Side-chain replacements in an antibody against a Pseudomonas peptidase

The antibody Fv covered a mostly helical surface of a Pseudomonas peptidase, where a hydrophobic patch lay between charged helix residues and an acidic loop. All structures and binding effects described here were computed, and none was measured in a laboratory.

Target sequence: MALNKSTQELKKHLKGTATNLETTADEILKLASQMKEVDVTAVLQMVNRLYSDADQLKAYADEVRAKRIVRAKLP

Starting heavy and light chains: VH: QVELVQSGAEVKKPGESLKISCKGSGYTSRLDFIGWVRQAPGKGLEWMGEILFKLDQTEYSPSFQGQVTISADKSISTAYLQWSSLKASDTAMYYCARLDVQLSAWAYWGQGTLVTVSS VL: DIALTQPASVSGSPGQSITISCTGTSSDVRALKYLSWYQQHPGKAPKLMIYEASKRASGVSNRFSGSKSGNTASLTISGLQAEDEADYYCSSLVSLFRRAVFGGGTKLTVL

Predicted structure:
Amino acid sequence: MALNKSTQELKKHLKGTATNLETTADEILKLASQMKEVDVTAVLQMVNRLYSDADQLKAYADEVRAKRIVRAKLP
Amino acid sequence: QVELVQSGAEVKKPGESLKISCKGSGYTSRLDFIGWVRQAPGKGLEWMGEILFKLDQTEYSPSFQGQVTISADKSISTAYLQWSSLKASDTAMYYCARLDVQLSAWAYWGQGTLVTVSS
Amino acid sequence: DIALTQPASVSGSPGQSITISCTGTSSDVRALKYLSWYQQHPGKAPKLMIYEASKRASGVSNRFSGSKSGNTASLTISGLQAEDEADYYCSSLVSLFRRAVFGGGTKLTVL
């Protein structure tokens, strides 16, 4: 069954934001792997938080897909 | 609950190959670091190396570089430690451990795999 | 590379406090920032006790405490009990994408 247009856009935005967090985390990890004078463990802790937040946003997008979260139609 | 389950004890002869496994479950982090630790009978813990599953990237202790192969199969959450040709001096207990990135410490350990190499 | 030096053994009586040292051979004191302590009973896997030099792992008694000064980390066990008799290891993470090292271990005897 199809989602309404407003709810489909919410799903897209959640997934898009999750992807941005993942891409940012991947880029930070790559840069840190090339650095000599950085607290590597602190960087890994930050990257881990970004991945965790992205996973939470994907879980919300799944709830939207399953119609457990919906957005009302605009007038 | 995080759990690491290792493959069973092995009895081998010198020159034979061996691959032992460490299967993980219960994690939520994408940064899966699995390390391997050797403990010879009556001796201390020796870090052998580790693998980061996400990047398929390994790091070896200089003492073990070229002596063993660490690998992983991410699809089944399993790390491996492998010898192409065992020596009697490889007789030891082998532990796997998972790094908790937030703690920056080896917070979770497998039960150990005893490897005995004798003629 | 860093090496971690521990005394081979220490002993104490029930109810006393003891301290186990772990000294880095490198001048880079940053290696002790991510120092951890492990307890190992005979025939058992190691158990994480202390992380980041001074923080107790979940479920670890407040009788265990960690500290560092300069290039030396210390594990202190107060109110010593028979079950504390075990081997104790320090360990450090030393670089990005992992290289770890363990100290040689300290056998604690409770007399």

Numbering ran sequentially along each chain. Initially, heavy Leu31, Phe33, Leu55 and Val101 and light Leu96 and Phe97 covered the patch, which included target Leu29, Ala32, Val40, Leu44 and Val47. Salt bridges and hydrogen bonds surrounded it. Each step was made from, and compared with, the baseline, meaning the best design so far.

Step 1. Light Tyr34Phe + light Phe97Asn was predicted to bind worse than the starting baseline. Light Tyr34 had hydrogen-bonded to target Asp39, and light Phe97 had rested against target Leu29 and Ser33. Removing the hydroxyl or the hydrophobic ring could have hurt, but no reliable pose emerged to show the new contacts.

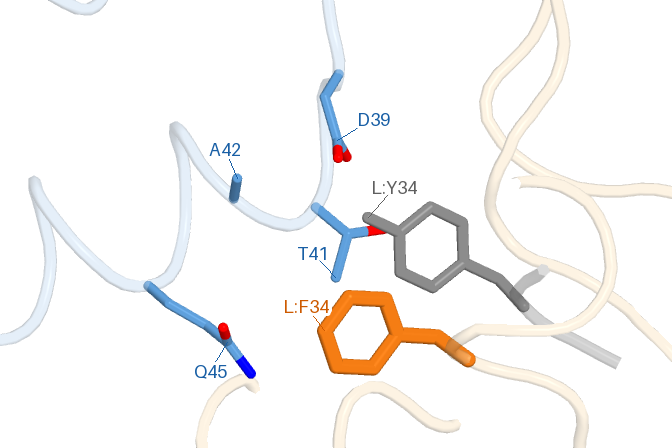
Light Tyr34Phe, with the old side chain gray, the new one orange, and target Asp39, Thr41, Ala42 and Gln45 blue. In every panel, a dashed line is a polar contact in that particular model; the text follows the consensus of the predictions, so the two can differ.

Step 2. Heavy Leu31Gln + heavy Gln102Leu + light Glu52Ser scored below the baseline. Heavy Leu31 had packed against target Val47, Asn48 and Tyr51, while heavy Gln102 had hydrogen-bonded to target Gln45, which light Glu52 only grazed. Reversing polarity at the heavy positions may have suited neither site, though the new pose was uncertain.

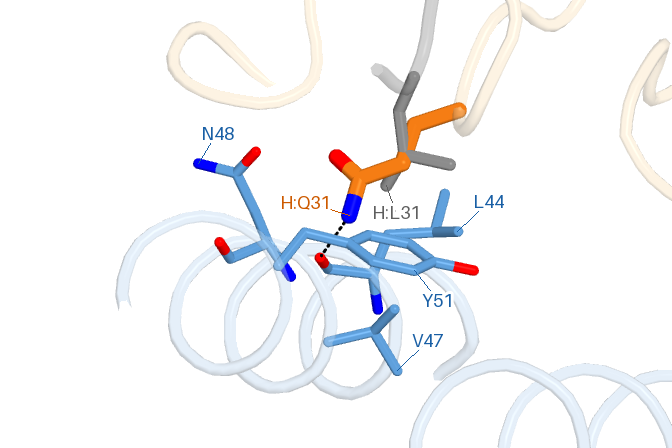
Heavy Leu31Gln beside target Leu44, Val47, Asn48 and Tyr51.

Step 3. The calculation disfavored heavy Leu31Phe + light Arg30Thr. Phenylalanine brought extra bulk to the leucine's place beside target Val47, and threonine lacked the charge for arginine's salt bridge with target Glu37. Without a dependable structure, the cause stayed open.

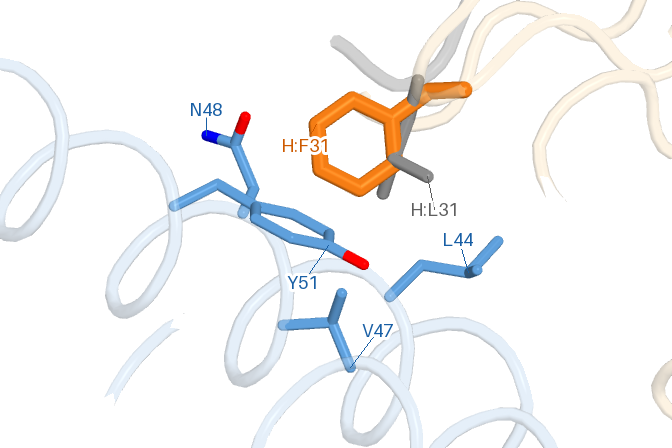
Heavy Leu31Phe beside target Leu44, Val47, Asn48 and Tyr51.

Step 4. Heavy Phe33Leu + heavy Lys54Phe + light Tyr34Lys was inferior by the score. The original residues had supplied, respectively, packing against target Leu44, a salt bridge to target Asp26 and a hydrogen bond to target Asp39. The complex could not be modelled confidently, so what took their place was unknown.

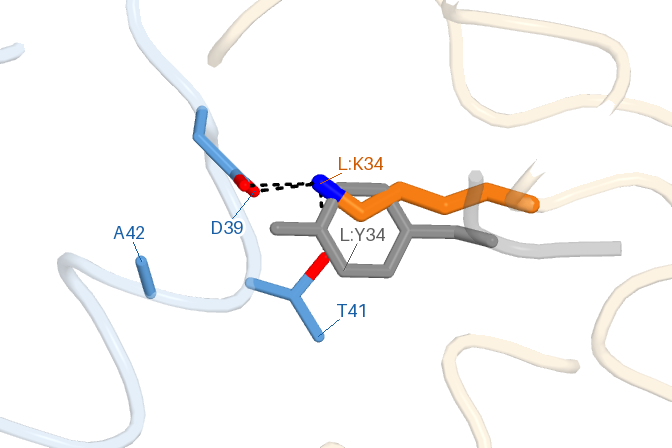
Light Tyr34Lys near target Asp39, Thr41 and Ala42.

Step 5. Light Arg30Gly + light Tyr34Asn + light Phe97Leu scored about level with the baseline and was not kept. The light chain lost its salt bridges to target Glu37 and Asp39, and light Leu97 reached target Ser33 but not Leu29. New hydrogen bonds may have compensated, from light Asn34 to target Thr41 and between the backbones of light Val94 and target Val38.

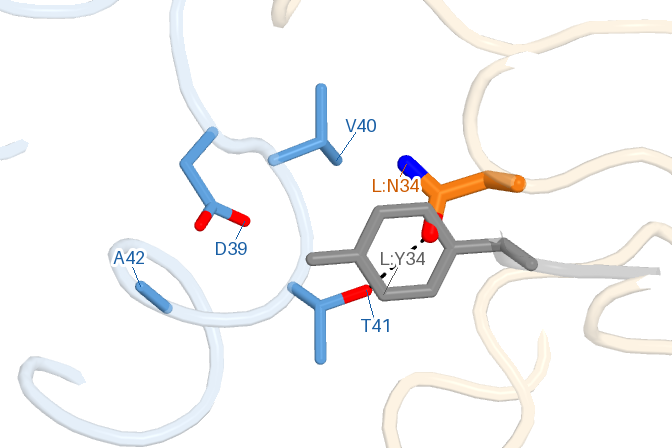
Light Tyr34Asn near target Asp39, Val40, Thr41 and Ala42.

Step 6. Heavy Leu55Ile + light Phe97Ile was predicted to bind about as well as the baseline, which stayed in place. Heavy Ile55 only brushed target Leu29, where leucine had packed, and light Ile97 lost the ring's hold on target Leu29 and Ser33. The thinner contacts did not explain the tie.

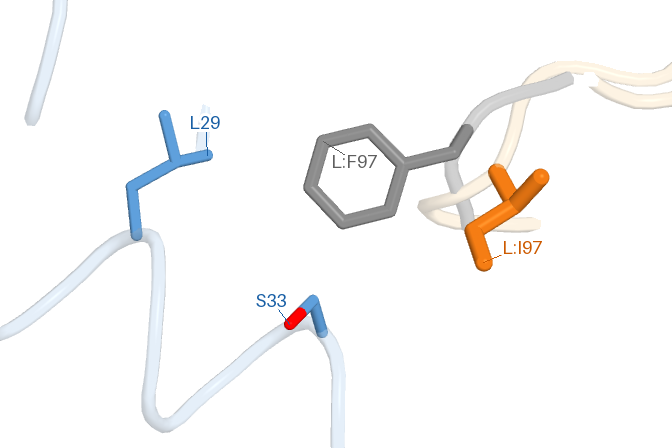
Light Phe97Ile with target Leu29 and Ser33.

Step 7. The calculation was roughly indifferent to heavy Arg30Pro + light Leu96Gly, and neither was adopted. Proline kept arginine's packing against target Tyr51 but gave up its salt bridges to target Glu22 and Asp55. It also removed a positive charge near target Lys58, perhaps offsetting that loss. Glycine surrendered leucine's packing against target Ala32 and Val40.

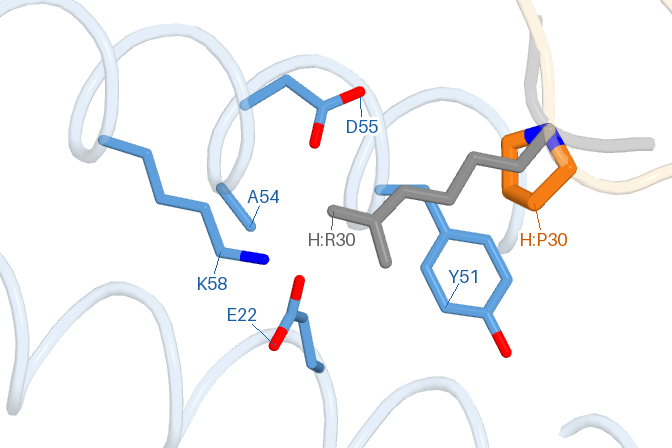
Heavy Arg30Pro among target Glu22, Tyr51, Asp55 and Lys58.

Step 8. Heavy Lys54Met + heavy Gln102His scored below the baseline. Methionine could not form lysine's salt bridge with target Asp26, and a histidine ring may have poorly matched glutamine's hydrogen bonding to target Gln45. No trustworthy pose was available to check either idea.

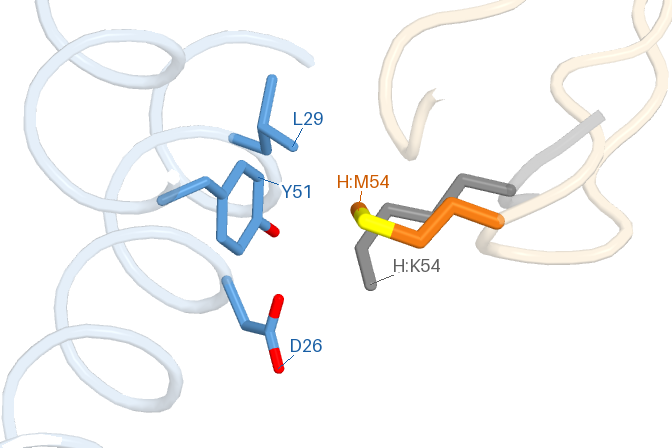
Heavy Lys54Met with target Asp26, Leu29 and Tyr51.

Step 9. Light Leu96Gly + light Arg98Pro was predicted to bind better and became the baseline. Light Arg98 had made no lasting contact, whereas proline packed against target Leu44. Glycine only skimmed the target, and heavy Lys54 gained contact with target Leu29. A flexible glycine near a rigid proline may have reshaped the light loop to suit the hydrophobic patch, but neither replacement was tested alone.

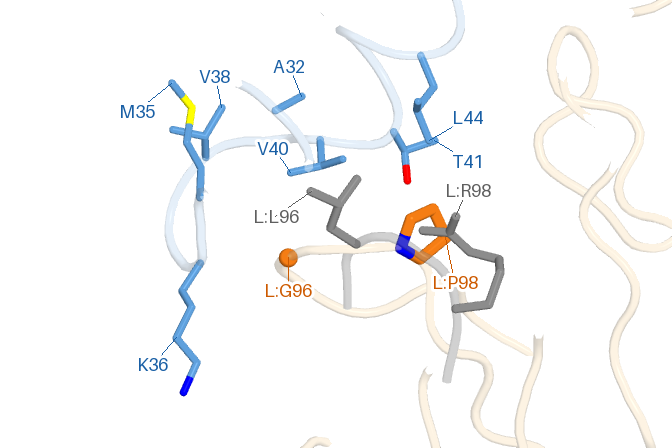
Light Leu96Gly + light Arg98Pro near target Ala32, Met35, Val40 and Leu44.

Step 10. The calculation favored heavy Gln57Arg + light Phe97Trp, and both were carried forward. Arginine hydrogen-bonded to the backbone of target Ser33, a residue glutamine had scarcely reached. Light Phe97 had by now packed only against that serine, while the larger tryptophan also covered target Ala32, Val40 and Leu44. The added bond and the wider nonpolar coverage could each have contributed.

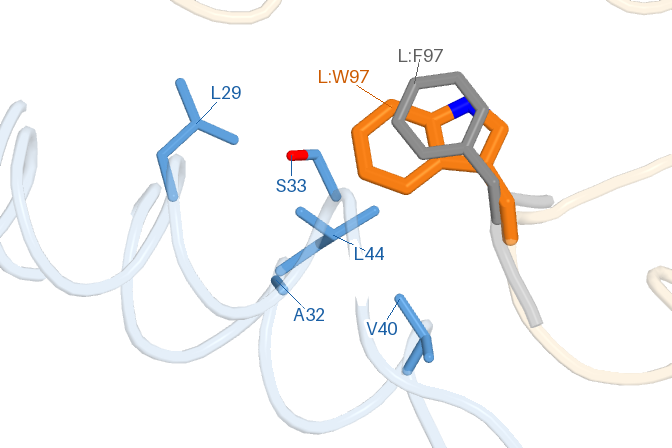
Light Phe97Trp with target Leu29, Ala32, Ser33, Val40 and Leu44.

Step 11. Heavy Arg57Lys + heavy Gln102Glu + light Gly96Leu was inferior to the new baseline by the score. Lysine lay against target Ser33 without arginine's hydrogen bond, and glutamate traded the bond to the backbone of target Gln45 for one to target Asn48. Unlike glutamine, a charged glutamate side chain cannot donate a hydrogen bond. Leucine added little contact, and light Trp97 lost target Ala32, possibly through crowding.

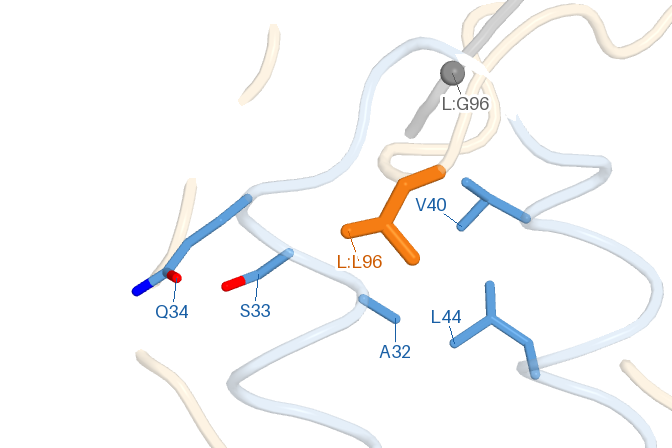
Light Gly96Leu near target Ala32, Ser33 and Val40, with the old binder laid onto the new pose.

Step 12. Heavy Leu55Ile + heavy Val101Thr was predicted to bind worse. Isoleucine again loosened contact with target Leu29. Valine had packed against target Leu44, Gln45 and Asn48, but the similarly shaped, more polar threonine left Leu44 and only grazed the others. Heavy Gln102 also lost its bond to the backbone of target Gln45. Together these losses probably accounted for the decline.

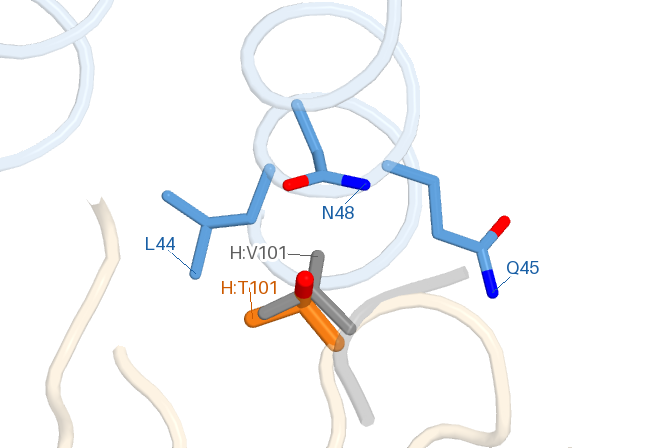
Heavy Val101Thr beside target Leu44, Gln45 and Asn48.

Step 13. Heavy Arg30Phe + heavy Lys54Leu scored far below the baseline. The salt bridges to target Glu22, Asp55 and Asp26 disappeared, leaving phenylalanine against target Tyr51 and leucine against the charged Asp26. Heavy Ser29 also lost its hydrogen bond to target Asn48. Leaving this acidic edge without its positive partners was a plausible cause.

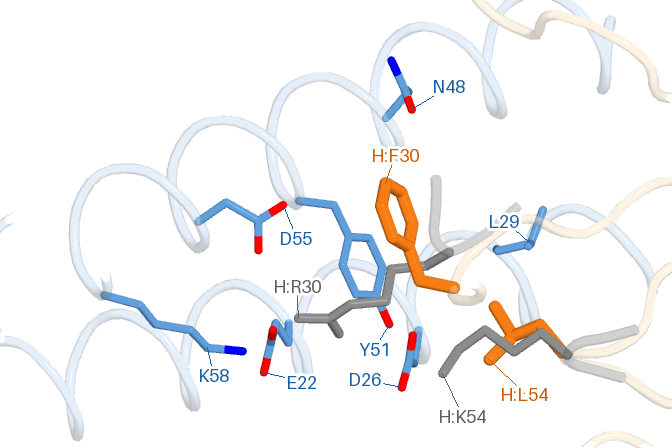
Heavy Arg30Phe + heavy Lys54Leu among target Glu22, Asp26, Tyr51 and Asp55.

Step 14. The calculation strongly disfavored heavy Arg30Glu + light Tyr34Val + light Gly96Val. Glutamate put a negative charge beside target Asp55, formerly arginine's partner, and light Val34 lacked tyrosine's bond to target Asp39. The pose shifted, and although light Val96 nestled into the hydrophobic patch, heavy Phe33 left target Leu44. Repulsion and lost contacts apparently outweighed the new packing.

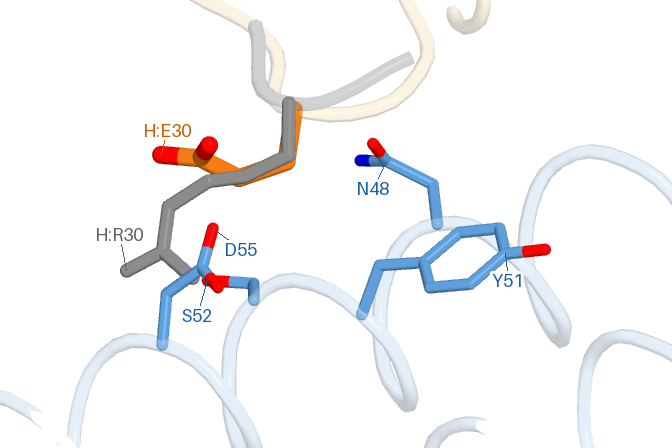
Heavy Arg30Glu near target Asn48, Tyr51, Ser52 and Asp55, with the old binder laid onto the new pose.

Step 15. Heavy Trp106Tyr + light Pro98Leu was predicted to bind worse. Neither aromatic residue at heavy 106 touched the target steadily. Leucine kept proline's contact with target Leu44 and added Thr41, while target Leu29 passed from heavy Leu31 to light Trp97. These contacts gave no clear explanation, though proline's rigidity may have mattered.

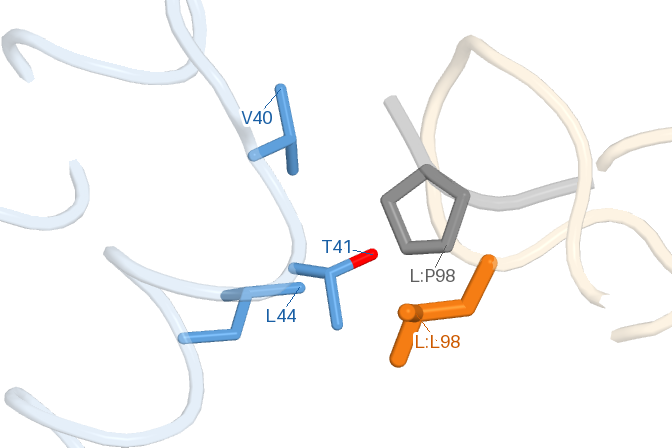
Light Pro98Leu beside target Val40, Thr41 and Leu44.

Step 16. Heavy Lys54Leu + heavy Ser104Ala scored about the same as the baseline and was not retained. Leucine gave up the salt bridge to target Asp26 and packed against target Leu29 and Tyr51. Alanine lost serine's hydrogen bond to target Gln45, but the backbone of heavy Val101 gained one. Tolerance of leucine here suggested that the drop in step 13 involved heavy Arg30Phe, alone or in combination.

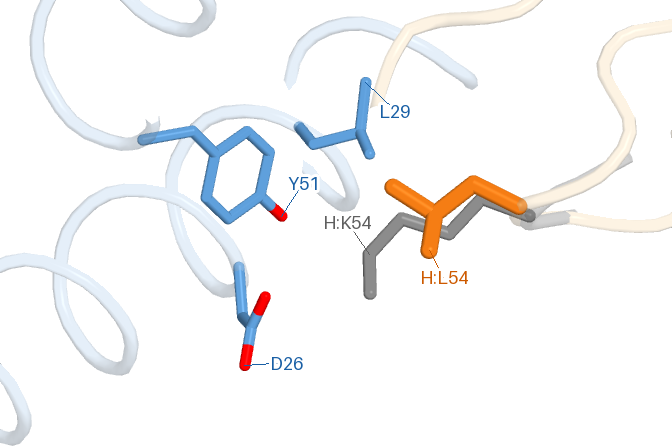
Heavy Lys54Leu with target Asp26, Leu29 and Tyr51.

Step 17. Heavy Lys54Ile + heavy Ser104Ala + light Val94Leu was superior by the score and became the baseline. Isoleucine likewise dropped the salt bridge and lay against target Leu29 and Tyr51. Target Gln45 again bonded to heavy Val101 in place of heavy Ser104, and heavy Leu31 exchanged target Tyr51 for Leu44. Light 94 had no stable contact before or after. With contacts so like those of step 16, the advantage could have come from isoleucine's shape or indirectly from light Leu94.

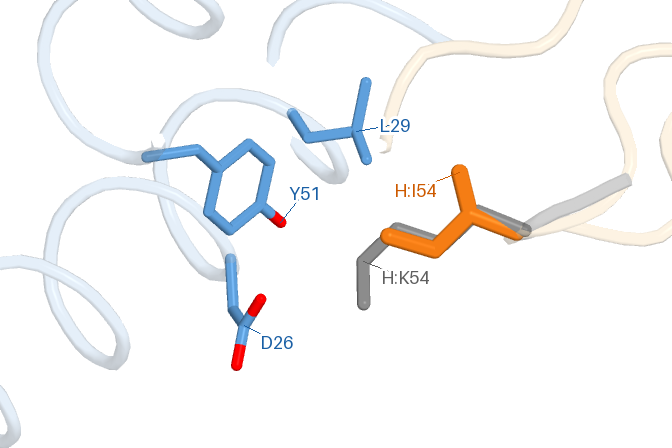
Heavy Lys54Ile with target Asp26, Leu29 and Tyr51.

The best design overall combined the replacements of steps 9, 10 and 17. It was predicted to bind far better than the start, with moderate confidence in the modelled interface.

Final sequence: VH: QVELVQSGAEVKKPGESLKISCKGSGYTSRLDFIGWVRQAPGKGLEWMGEILFILDRTEYSPSFQGQVTISADKSISTAYLQWSSLKASDTAMYYCARLDVQLAAWAYWGQGTLVTVSS VL: DIALTQPASVSGSPGQSITISCTGTSSDVRALKYLSWYQQHPGKAPKLMIYEASKRASGVSNRFSGSKSGNTASLTISGLQAEDEADYYCSSLLSGWPRAVFGGGTKLTVL

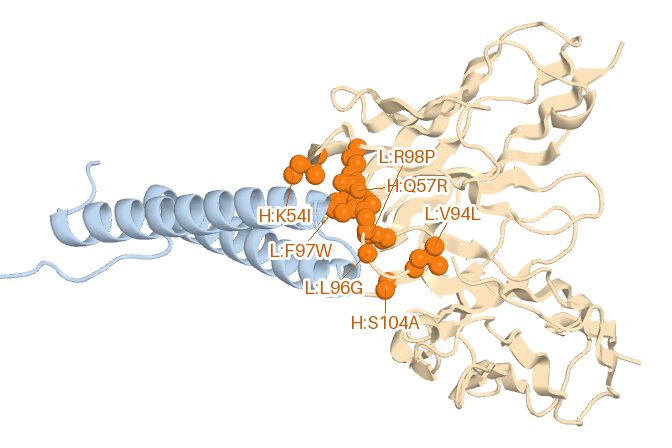
The final complex, with the target pale blue, the binder pale orange and side chains that differ from the start as orange spheres.

The predictions favored nonpolar coverage of target Leu29, Ala32, Val40 and Leu44. This came from aliphatic residues at heavy 31, 54, 55 and 101, phenylalanine at heavy 33, and a large aromatic at light 97 flanked by glycine and proline. Around that core they favored matched polar partners: heavy Arg30 for target Glu22 and Asp55, heavy Ser29 for target Asn48, heavy Arg57 for target Ser33, heavy Gln102 for target Gln45, and light Lys33 and Tyr34 for target Asp39.

Because replacements always came in groups, the warnings applied to combinations. The calculation disfavored those that made heavy 31 or 101 polar, or replaced heavy Gln102 or light Pro98. It most strongly disfavored those that removed the positive charges at heavy 30 and 54 together, or placed an acid at heavy 30, facing the target's acidic edge.